The binder covers a stretch of acidic helix and a neighbouring strand and loop, bearing two tyrosines, on a YolD-like family protein from Bacillus. It is a nanobody, numbered sequentially along its chain. Every structure and every effect on binding described here comes from computation, not from measurement.

Target: MLRDRGTIKWTAMMLPEHVARLKHDLAETKKTDKPIIDQQQTEEFESTIAYAMSVNKSLTFSVYNSGNINQLKGFTQYINYEKKMLHIKDLSHETHFIILDDIVGVSYD

Starting nanobody: EVQLVESGGGLVQPGGSLRLSCAASGFDLSRAIMGWFRQAPGQEREFVAWILTRGRFTYYSDSAKGRFTISRDNAKNTVYLQMNSLKPEDTGVYFCAKESVLGPGGPSPSSWGQGTQVTVSS

Modelled complex:
Amino acid sequence: MLRDRGTIKWTAMMLPEHVARLKHDLAETKKTDKPIIDQQQTEEFESTIAYAMSVNKSLTFSVYNSGNINQLKGFTQYINYEKKMLHIKDLSHETHFIILDDIVGVSYD
Amino acid sequence: EVQLVESGGGLVQPGGSLRLSCAASGFDLSRAIMGWFRQAPGQEREFVAWILTRGRFTYYSDSAKGRFTISRDNAKNTVYLQMNSLKPEDTGVYFCAKESVLGPGGPSPSSWGQGTQVTVSS
């Protein structure tokens, strides 16, 4: 049995061109383009953030930075609509300044 | 210079309707939340409604809910308050308000208009 006897026999039966394509696809999945967020979705994020701030509820922000999406959990302290910037205090009481346009997801908990 | 100019107030009978307008200038309306507040004689200015930057999401005081509708037209730099089913207790001066920074305590407007008088009497 392949699983009980190790996996080398399983992978050795793969065609060389399939192995190369799989390695290429894995490398490509590590790079992330910035997700496209339209104006309606942006306003949904703003509404969620404003509400959570009013009831002092933390959010998890998905923030795009140079090809990566990082998670930040914290409490929104201010929304600056003119500068399009959030001030977020994380659970260690450290303040983060996040540009609204870099937010690609917002969720509770 | 930020300027907010209200219009459309007047005298109306109970059950009537009015539409208030707020002409805005001196800032990018699409980068501000906008609101309406009112003040009856001898009372504090009270919140009526506010609207997010694009206009999809709106928030109302309990007294305004179901009767008043805030809207915005960013291309015309104008904010509106449609008031229906007006009552004598709606009498007061109505102020357009602008806020560019929202804190945890809710709206704290940075700029106000001069106000427009609304009088509802039977």
């Amino acid at each position: 049995m392949l699983r009980d006897r190790g996996t080398i026999k399983w992978t050795a039966m793969m065609l060389p061109e399939h192995v190369a394509r799989l390695k290429h696809d894995l490398a490509e999945t590590k790079k992330t383009d910035k997700p496209i967020i339209d104006q309606q979705q942006t306003e949904e994020f703003e509404s969620t953030i404003a509400y959570a701030m009013s009831v002092n509820k933390s959010l998890t922000f998905s923030v795009y930075n140079s090809g990566n999406i990082n998670q930040l959990k914290g409490f929104t302290q201010y929304i600056n609509y003119e500068k399009k910037m959030l001030h977020i205090k994380d659970l260690s009481h450290e303040t983060h300044f996040i540009i609204l346009d870099d937010i690609v997801g917002v969720s509770y908990d | 210079e930020v300027q907010l100019v209200e219009s459309g107030g007047g005298l109306v009978q109970p059950g009537g309707s009015l539409r208030l307008s707020c002409a805005a200038s001196g800032f990018d309306l699409s980068r501000a939340i906008m609101g309406w507040f009112r003040q009856a004689p001898g009372q504090e200015r009270e919140f009526v409604a506010w609207i997010l930057t694009r206009g999809r999401f709106t928030y109302y005081s309990d007294s305004a809910k179901g009767r008043f509708t805030i809207s915005r037209d960013n291309a015309k730099n104008t904010v509106y308050l449609q008031m229906n089913s007006l009552k004598p207790e709606d009498t007061g001066v109505y102020f357009c308000a602008k806020e560019s920074v929202l804190g945890p305590g809710g709206p704290s407007p940075s700029s106000w208009g001069q106000g427009t008088q609304v009088t509802v009497s039977s």

The nanobody's CDR2 lies against the target helix around E43, E44, E46 and S47, while CDR3 forms backbone hydrogen bonds with target I79 and Y81. Each variant is built on and compared with the template, the best design so far, beginning with this nanobody.

## Variant 1

What follows from changing I to V at position 33, L to S at 52 and L to M at 102?

Prediction: The variant is expected to be a much weaker binder. In the template, I33 rests on target Y81, L52 on target E43 and S47, and L102 on target M53 and I79. The variant cannot be placed reliably, so its contacts are unknown.

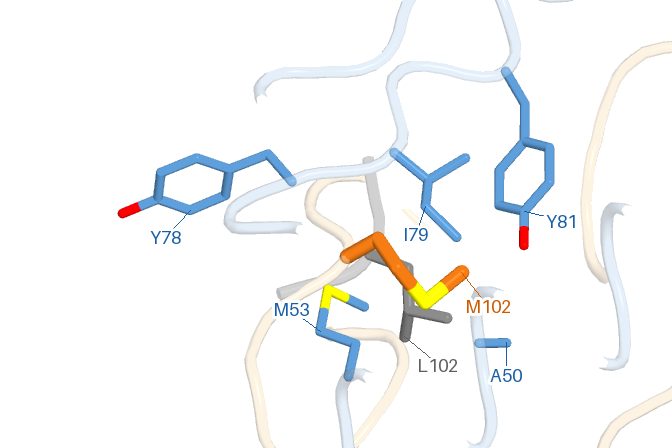
L to M at position 102, overlaid on the template's pose near target M53 and I79, with the old side chain gray, the new one orange and target residues blue. Here and below, any dashes link polar atoms that lie close in one sampled model; the description keeps to bonds found in a majority of the models.

## Variant 2

How do T to R at position 53, F to Y at 57 and S to L at 100 fare?

Prediction: They come out far behind. Originally, binder T53 hydrogen-bonds to target E46, F57 lies along the target helix, and S100 pairs its backbone with target Y81. No dependable pose emerges to show which change is responsible.

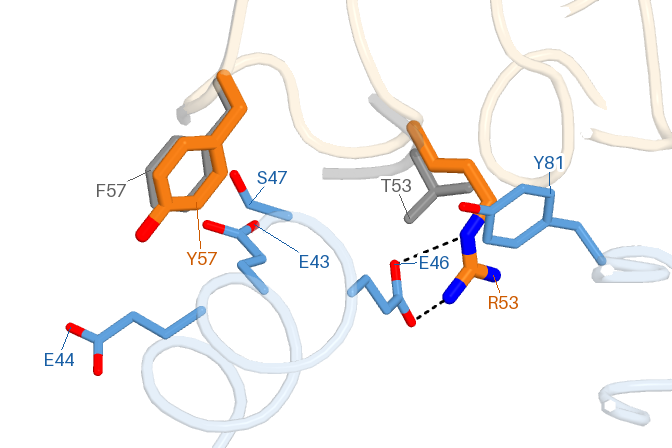
F to Y at position 57 and T to R at 53, with target E43, E44, E46 and S47.

## Variant 3

What about T to R at position 53, E to I at 99 and S to L at 100?

Prediction: This combination is expected to enhance affinity greatly, and it becomes the template. Binder R53 forms a salt bridge with target E46 where threonine made a hydrogen bond. I99 packs against target Y81, which glutamate only grazed, and L100 keeps its backbone bond while adding contact with target E82. Binder W50 also gains contact with target A50 and Y81, although binder R31 releases target E82.

Charge pairing and nonpolar cover for a tyrosine ring plausibly both help, but neither is isolated. Variant 2 shares two of these changes, so its deficit may reflect tyrosine at 57, the retained glutamate at 99, or both.

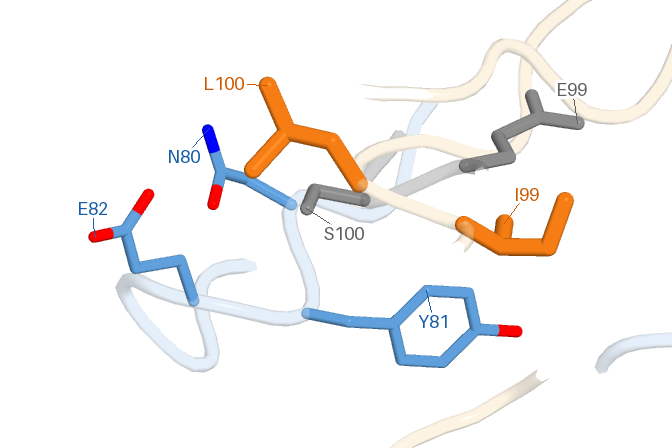
S to L at position 100 and E to I at 99, beside target N80, Y81 and E82.

## Variant 4

Does L to I at position 102 matter?

Prediction: The change is predicted to diminish binding sharply. Leucine nestles among target A50, M53, I79 and Y81. Isoleucine keeps the backbone bond but loses packing against target A50 and I79, suggesting that a side chain branching nearer the backbone fits this hydrophobic patch poorly.

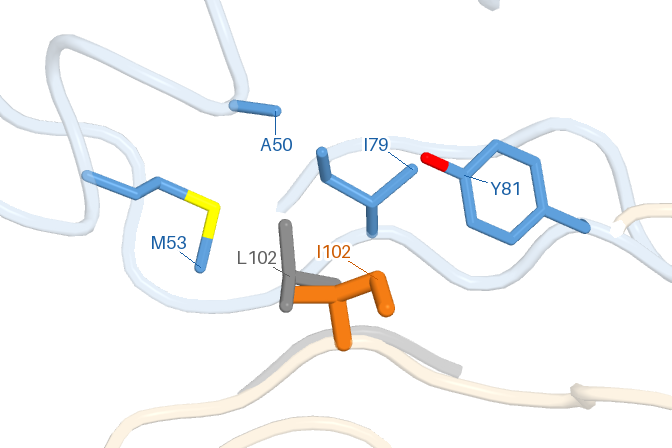
L to I at position 102 among target A50, M53, I79 and Y81.

## Variant 5

What is the effect of R to T at position 53, T to S at 58 and L to D at 100?

Prediction: The set is expected to reduce affinity. The salt bridge to target E46 disappears, binder D100 puts a negative charge beside target E82, and the pose shifts. Position 58 makes no lasting contact either way. The lost salt bridge is a plausible cause, though it is not tested alone.

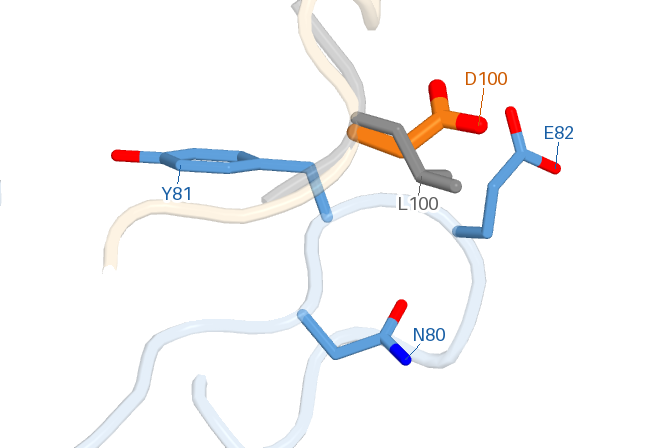
L to D at position 100 near target N80, Y81 and E82.

## Variant 6

Where do W to F at position 50, F to Q at 57 and V to F at 101 leave the design?

Prediction: It comes out behind the template. In a shifted pose, binder F50 meets target W10 instead of A50 and Y81. Q57 keeps target S47 but loses E43 and E44, while F101 adds contact with target N80. Thinner coverage of the helix may outweigh that addition.

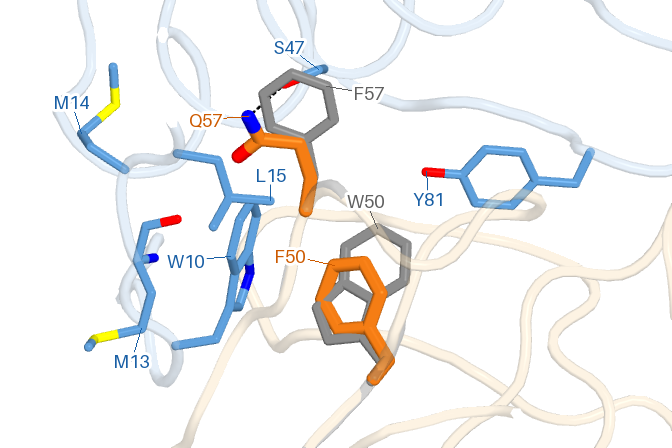
F to Q at position 57 and W to F at 50, with the template overlaid on the new pose near target W10, S47 and Y81.

## Variant 7

What happens with R to S at position 53, V to G at 101 and L to M at 102?

Prediction: These changes are predicted to be strongly deleterious. Binder S53 loses the salt bridge to target E46, G101 has no side chain to lay on target Y78, and M102 loses target A50. The cost may be spread over both loops.

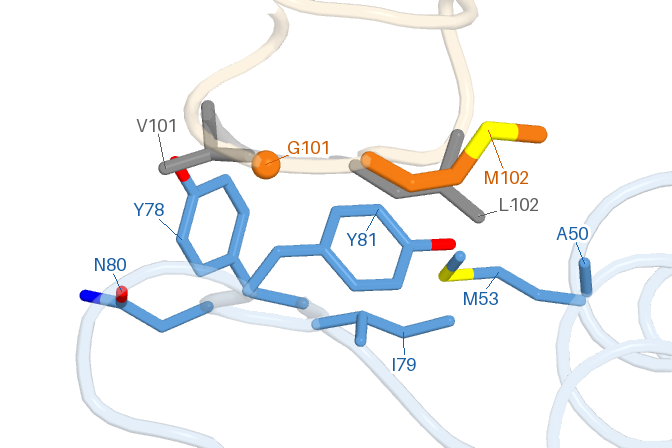
L to M at position 102 and V to G at 101, with target A50, M53, Y78 and Y81.

## Variant 8

How does F to L at position 57 compare with the template?

Prediction: A much weaker binder is expected. Phenylalanine spans target E43, E44 and S47, whereas leucine touches target A50 in a shifted pose. Binder L52 and R53 also lose their hold on target E43. The flat ring may help seat the whole loop.

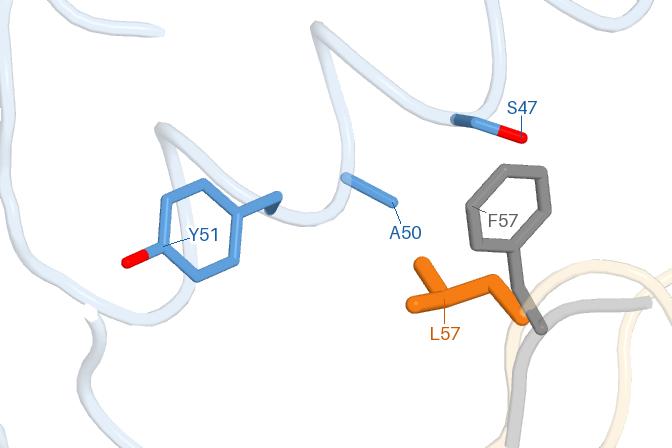
F to L at position 57, with the template overlaid on the new pose near target S47, A50 and Y51.

## Variant 9

And F to M at position 57?

Prediction: Methionine is expected to reduce affinity greatly. It retains contact with target S47 but not E43 or E44. Hydrophobicity alone seems insufficient here, perhaps because a broad ring better covers the carbon stems of those glutamates.

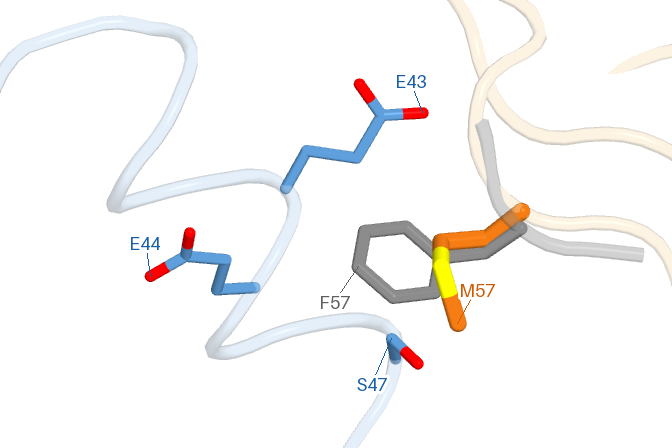
F to M at position 57 beside target E43, E44 and S47.

## Variant 10

What does G to Y at position 103 do?

Prediction: It is predicted to boost binding, and this variant becomes the template. Glycine only skims the surface, while tyrosine packs against target Y78. Binder P104 gains contact with target M53 and Q77, though binder W50 leaves target Y81. The added ring probably helps by covering more of the strand's aromatic surface.

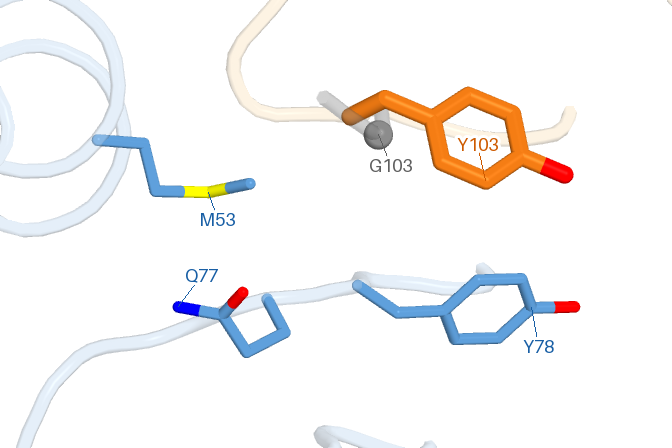
G to Y at position 103 near target M53, Q77 and Y78.

## Variant 11

What comes of D to T at position 28, R to S at 31 and S to V at 108?

Prediction: Together they are predicted to be neutral and are not kept. Positions 28 and 108 have no stable target contact before or after. Serine at 31 removes a positive charge near target K84, with no evident benefit.

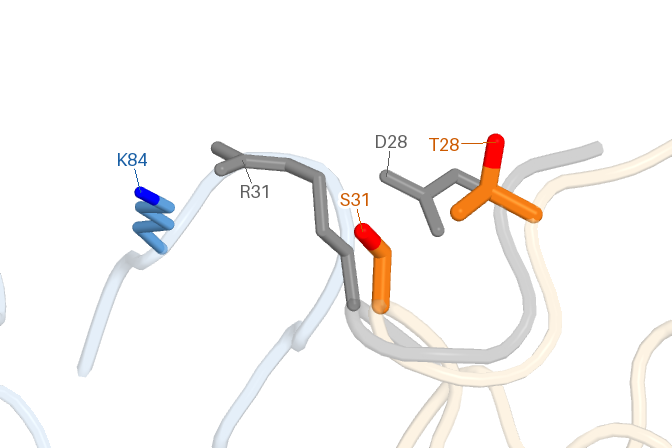
R to S at position 31 and D to T at 28, shown with target K84.

## Variant 12

How does the design respond to L to N at position 52, V to M at 101 and L to W at 102?

Prediction: It falls far behind. Template L52 lies on target E43, E46 and S47, V101 on target Y78 and N80, and L102 in the hydrophobic patch. Tryptophan may be too bulky there, but without a reliable pose that remains a guess.

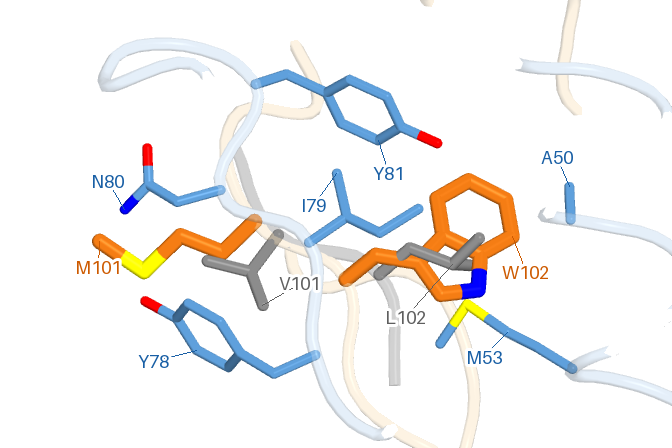
L to W at position 102 and V to M at 101, overlaid on the template's pose near target M53, Y78 and Y81.

## Variant 13

What results from L to K at position 52, L to Q at 100 and Y to M at 103?

Prediction: Binding is predicted to diminish greatly. Binder K52 gains a salt bridge to target E46 but gives up packing on E43 and S47. Q100 adds a hydrogen bond to target E82, and M103 still touches target Y78. The new polar contacts apparently cannot offset lost packing, which also affects binder F57 and I99.

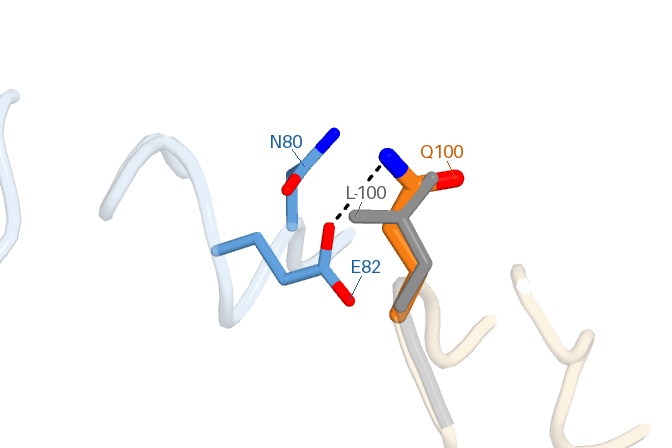
L to Q at position 100, with the template overlaid on the new pose near target N80 and E82.

## Variant 14

Does L to T at position 100 matter?

Prediction: Affinity is expected to stay about the same, so leucine remains. Threonine preserves the backbone bond to target Y81 and the packing on E82, although binder I99 slips off target Y81. The backbone may count for more than the side chain here.

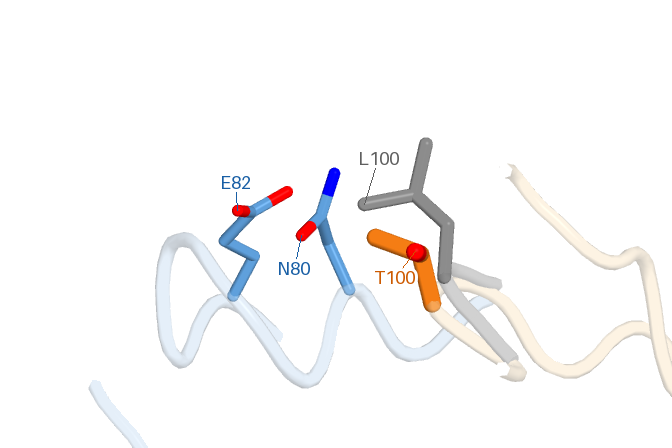
L to T at position 100 beside target N80 and E82.

## Variant 15

How does L to I at position 52 fare?

Prediction: The change is predicted to be deleterious. Isoleucine keeps target E43 but loses E46 and S47, and binder R53 loses its backbone bond to target E43. Binder R54 gains a salt bridge to that glutamate, yet leucine's shape appears to matter more.

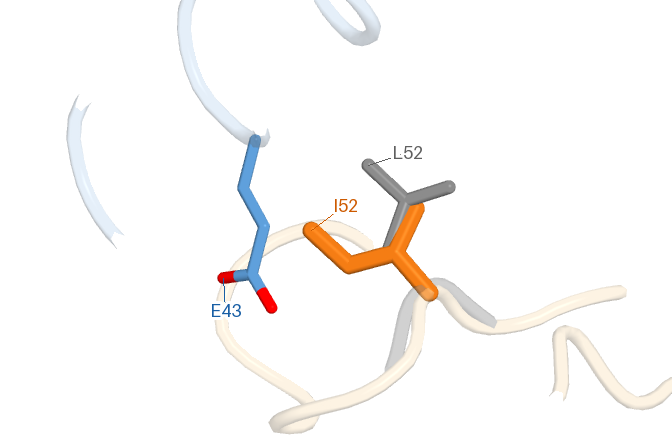
L to I at position 52, with the template overlaid on the new pose beside target E43.

## Variant 16

What about L to E at position 100?

Prediction: It comes out roughly level, and the template stands. Glutamate keeps the backbone bond to target Y81 and adds a hydrogen bond to target N80, possibly balancing repulsion from target E82. This tolerance of an acid hints that variant 5 suffers mainly from losing binder R53.

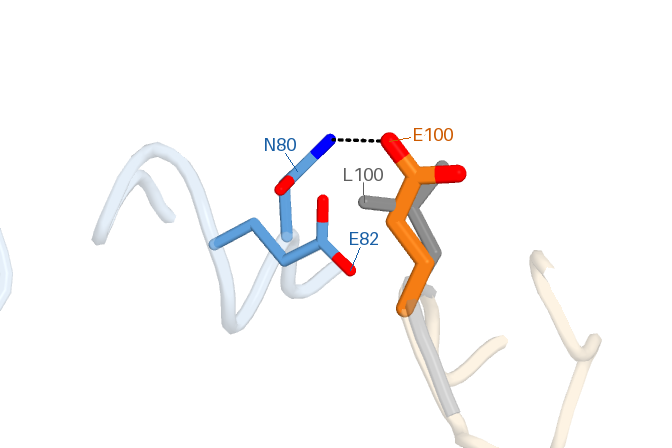
L to E at position 100 beside target N80 and E82.

## Variant 17

What is the effect of L to Y at position 52, R to Y at 54 and V to F at 101?

Prediction: The variant is expected to be a weaker binder. Its Y52 hydrogen-bonds to target Y81 and the E46 backbone but stops packing on target E43 and S47. Binder Y54 lacks arginine's backbone bond to target E43, while F101 keeps valine's partners. The pose shifts, perhaps to accommodate the new rings.

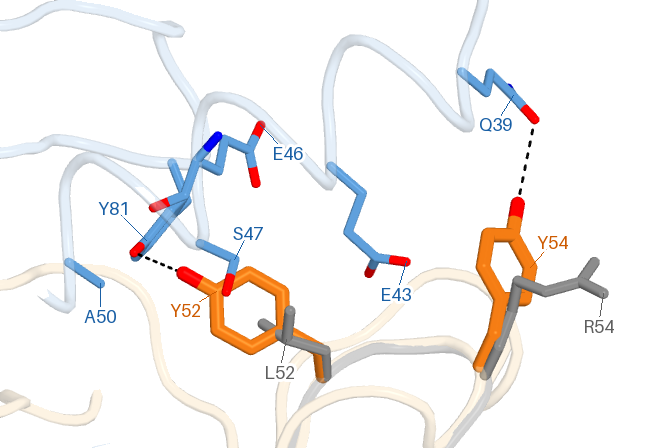
L to Y at position 52 and R to Y at 54, with the template overlaid on the new pose near target Q39, E43, E46 and Y81.

## Variant 18

What follows from R to N at position 53, G to K at 55 and L to D at 102?

Prediction: The changes are expected to reduce affinity severely, and no trustworthy pose emerges. Template G55 only brushes target E43. Likely liabilities are asparagine, which cannot form the salt bridge to target E46, and aspartate, which brings charge to leucine's hydrophobic site.

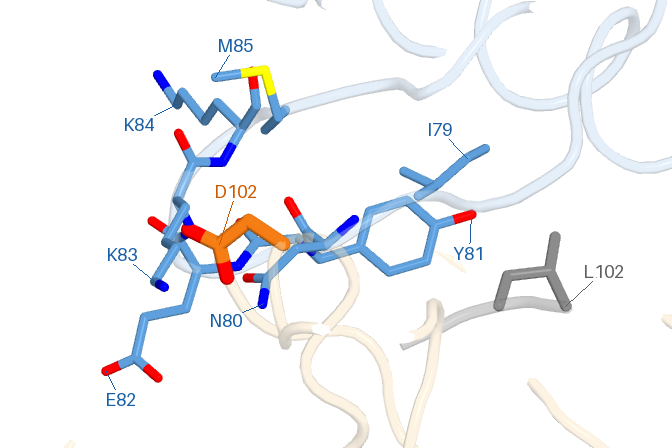
L to D at position 102, overlaid on the template's pose near target I79, N80 and Y81.

## Variant 19

Where do Y to M at position 59, L to V at 100 and V to P at 101 leave the design?

Prediction: It comes out far behind, with its placement uncertain. Methionine lacks the hydroxyl that lets binder Y59 hydrogen-bond to target S47. Proline, replacing a valine that rests on target Y78 and N80, might distort the backbone pairing on either side. Both explanations are conjecture.

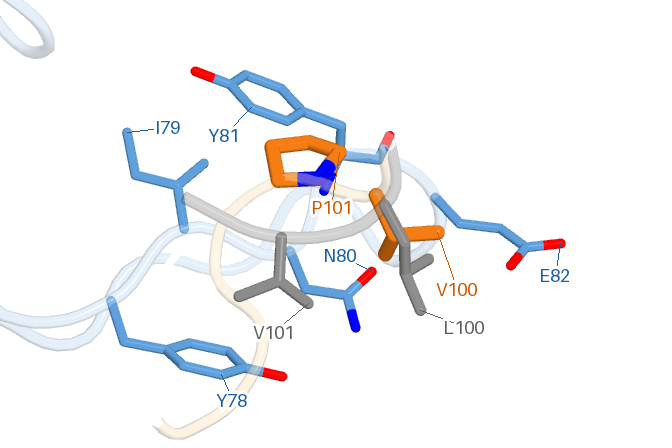
V to P at position 101 and L to V at 100, overlaid on the template's pose along target Y78 to E82.

## The resulting design

The best design is variant 10, expected to be a much stronger binder than the starting nanobody. It carries T to R at position 53, E to I at 99, S to L at 100 and G to Y at 103, and its interface is predicted with confidence.

Final nanobody: EVQLVESGGGLVQPGGSLRLSCAASGFDLSRAIMGWFRQAPGQEREFVAWILRRGRFTYYSDSAKGRFTISRDNAKNTVYLQMNSLKPEDTGVYFCAKILVLYPGGPSPSSWGQGTQVTVSS

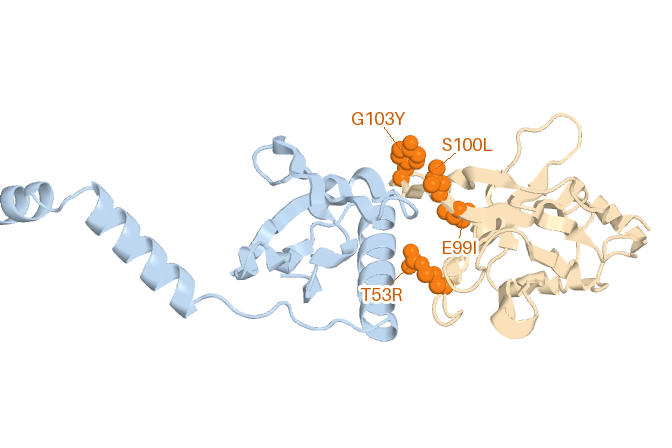
The whole final complex, with the target pale blue, the binder pale orange and side chains that differ from the start as orange spheres.

## What this target wants from a binder

Against the acidic helix, the predictions favor close packing alongside well-placed positive charge. That means leucine at binder position 52, phenylalanine at 57 and arginine at 53 facing target E46. Binder R54, R56 and Y59 add polar contacts, though none is tested alone.

Along the strand and loop, they favor backbone hydrogen bonds from binder positions 100 and 102, leucine at 102 in the hydrophobic patch, and tyrosine at 103 against target Y78. Nonpolar I99 and V101 accompany these in the best design. Position 100 accepts leucine, threonine or glutamate about equally.

The predictions argue against isoleucine at 52 or 102 and against trading the ring at 57 for leucine or methionine, however conservative those changes look. They also disfavor combinations that gain hydrogen bonds or salt bridges at the expense of packing on the helix.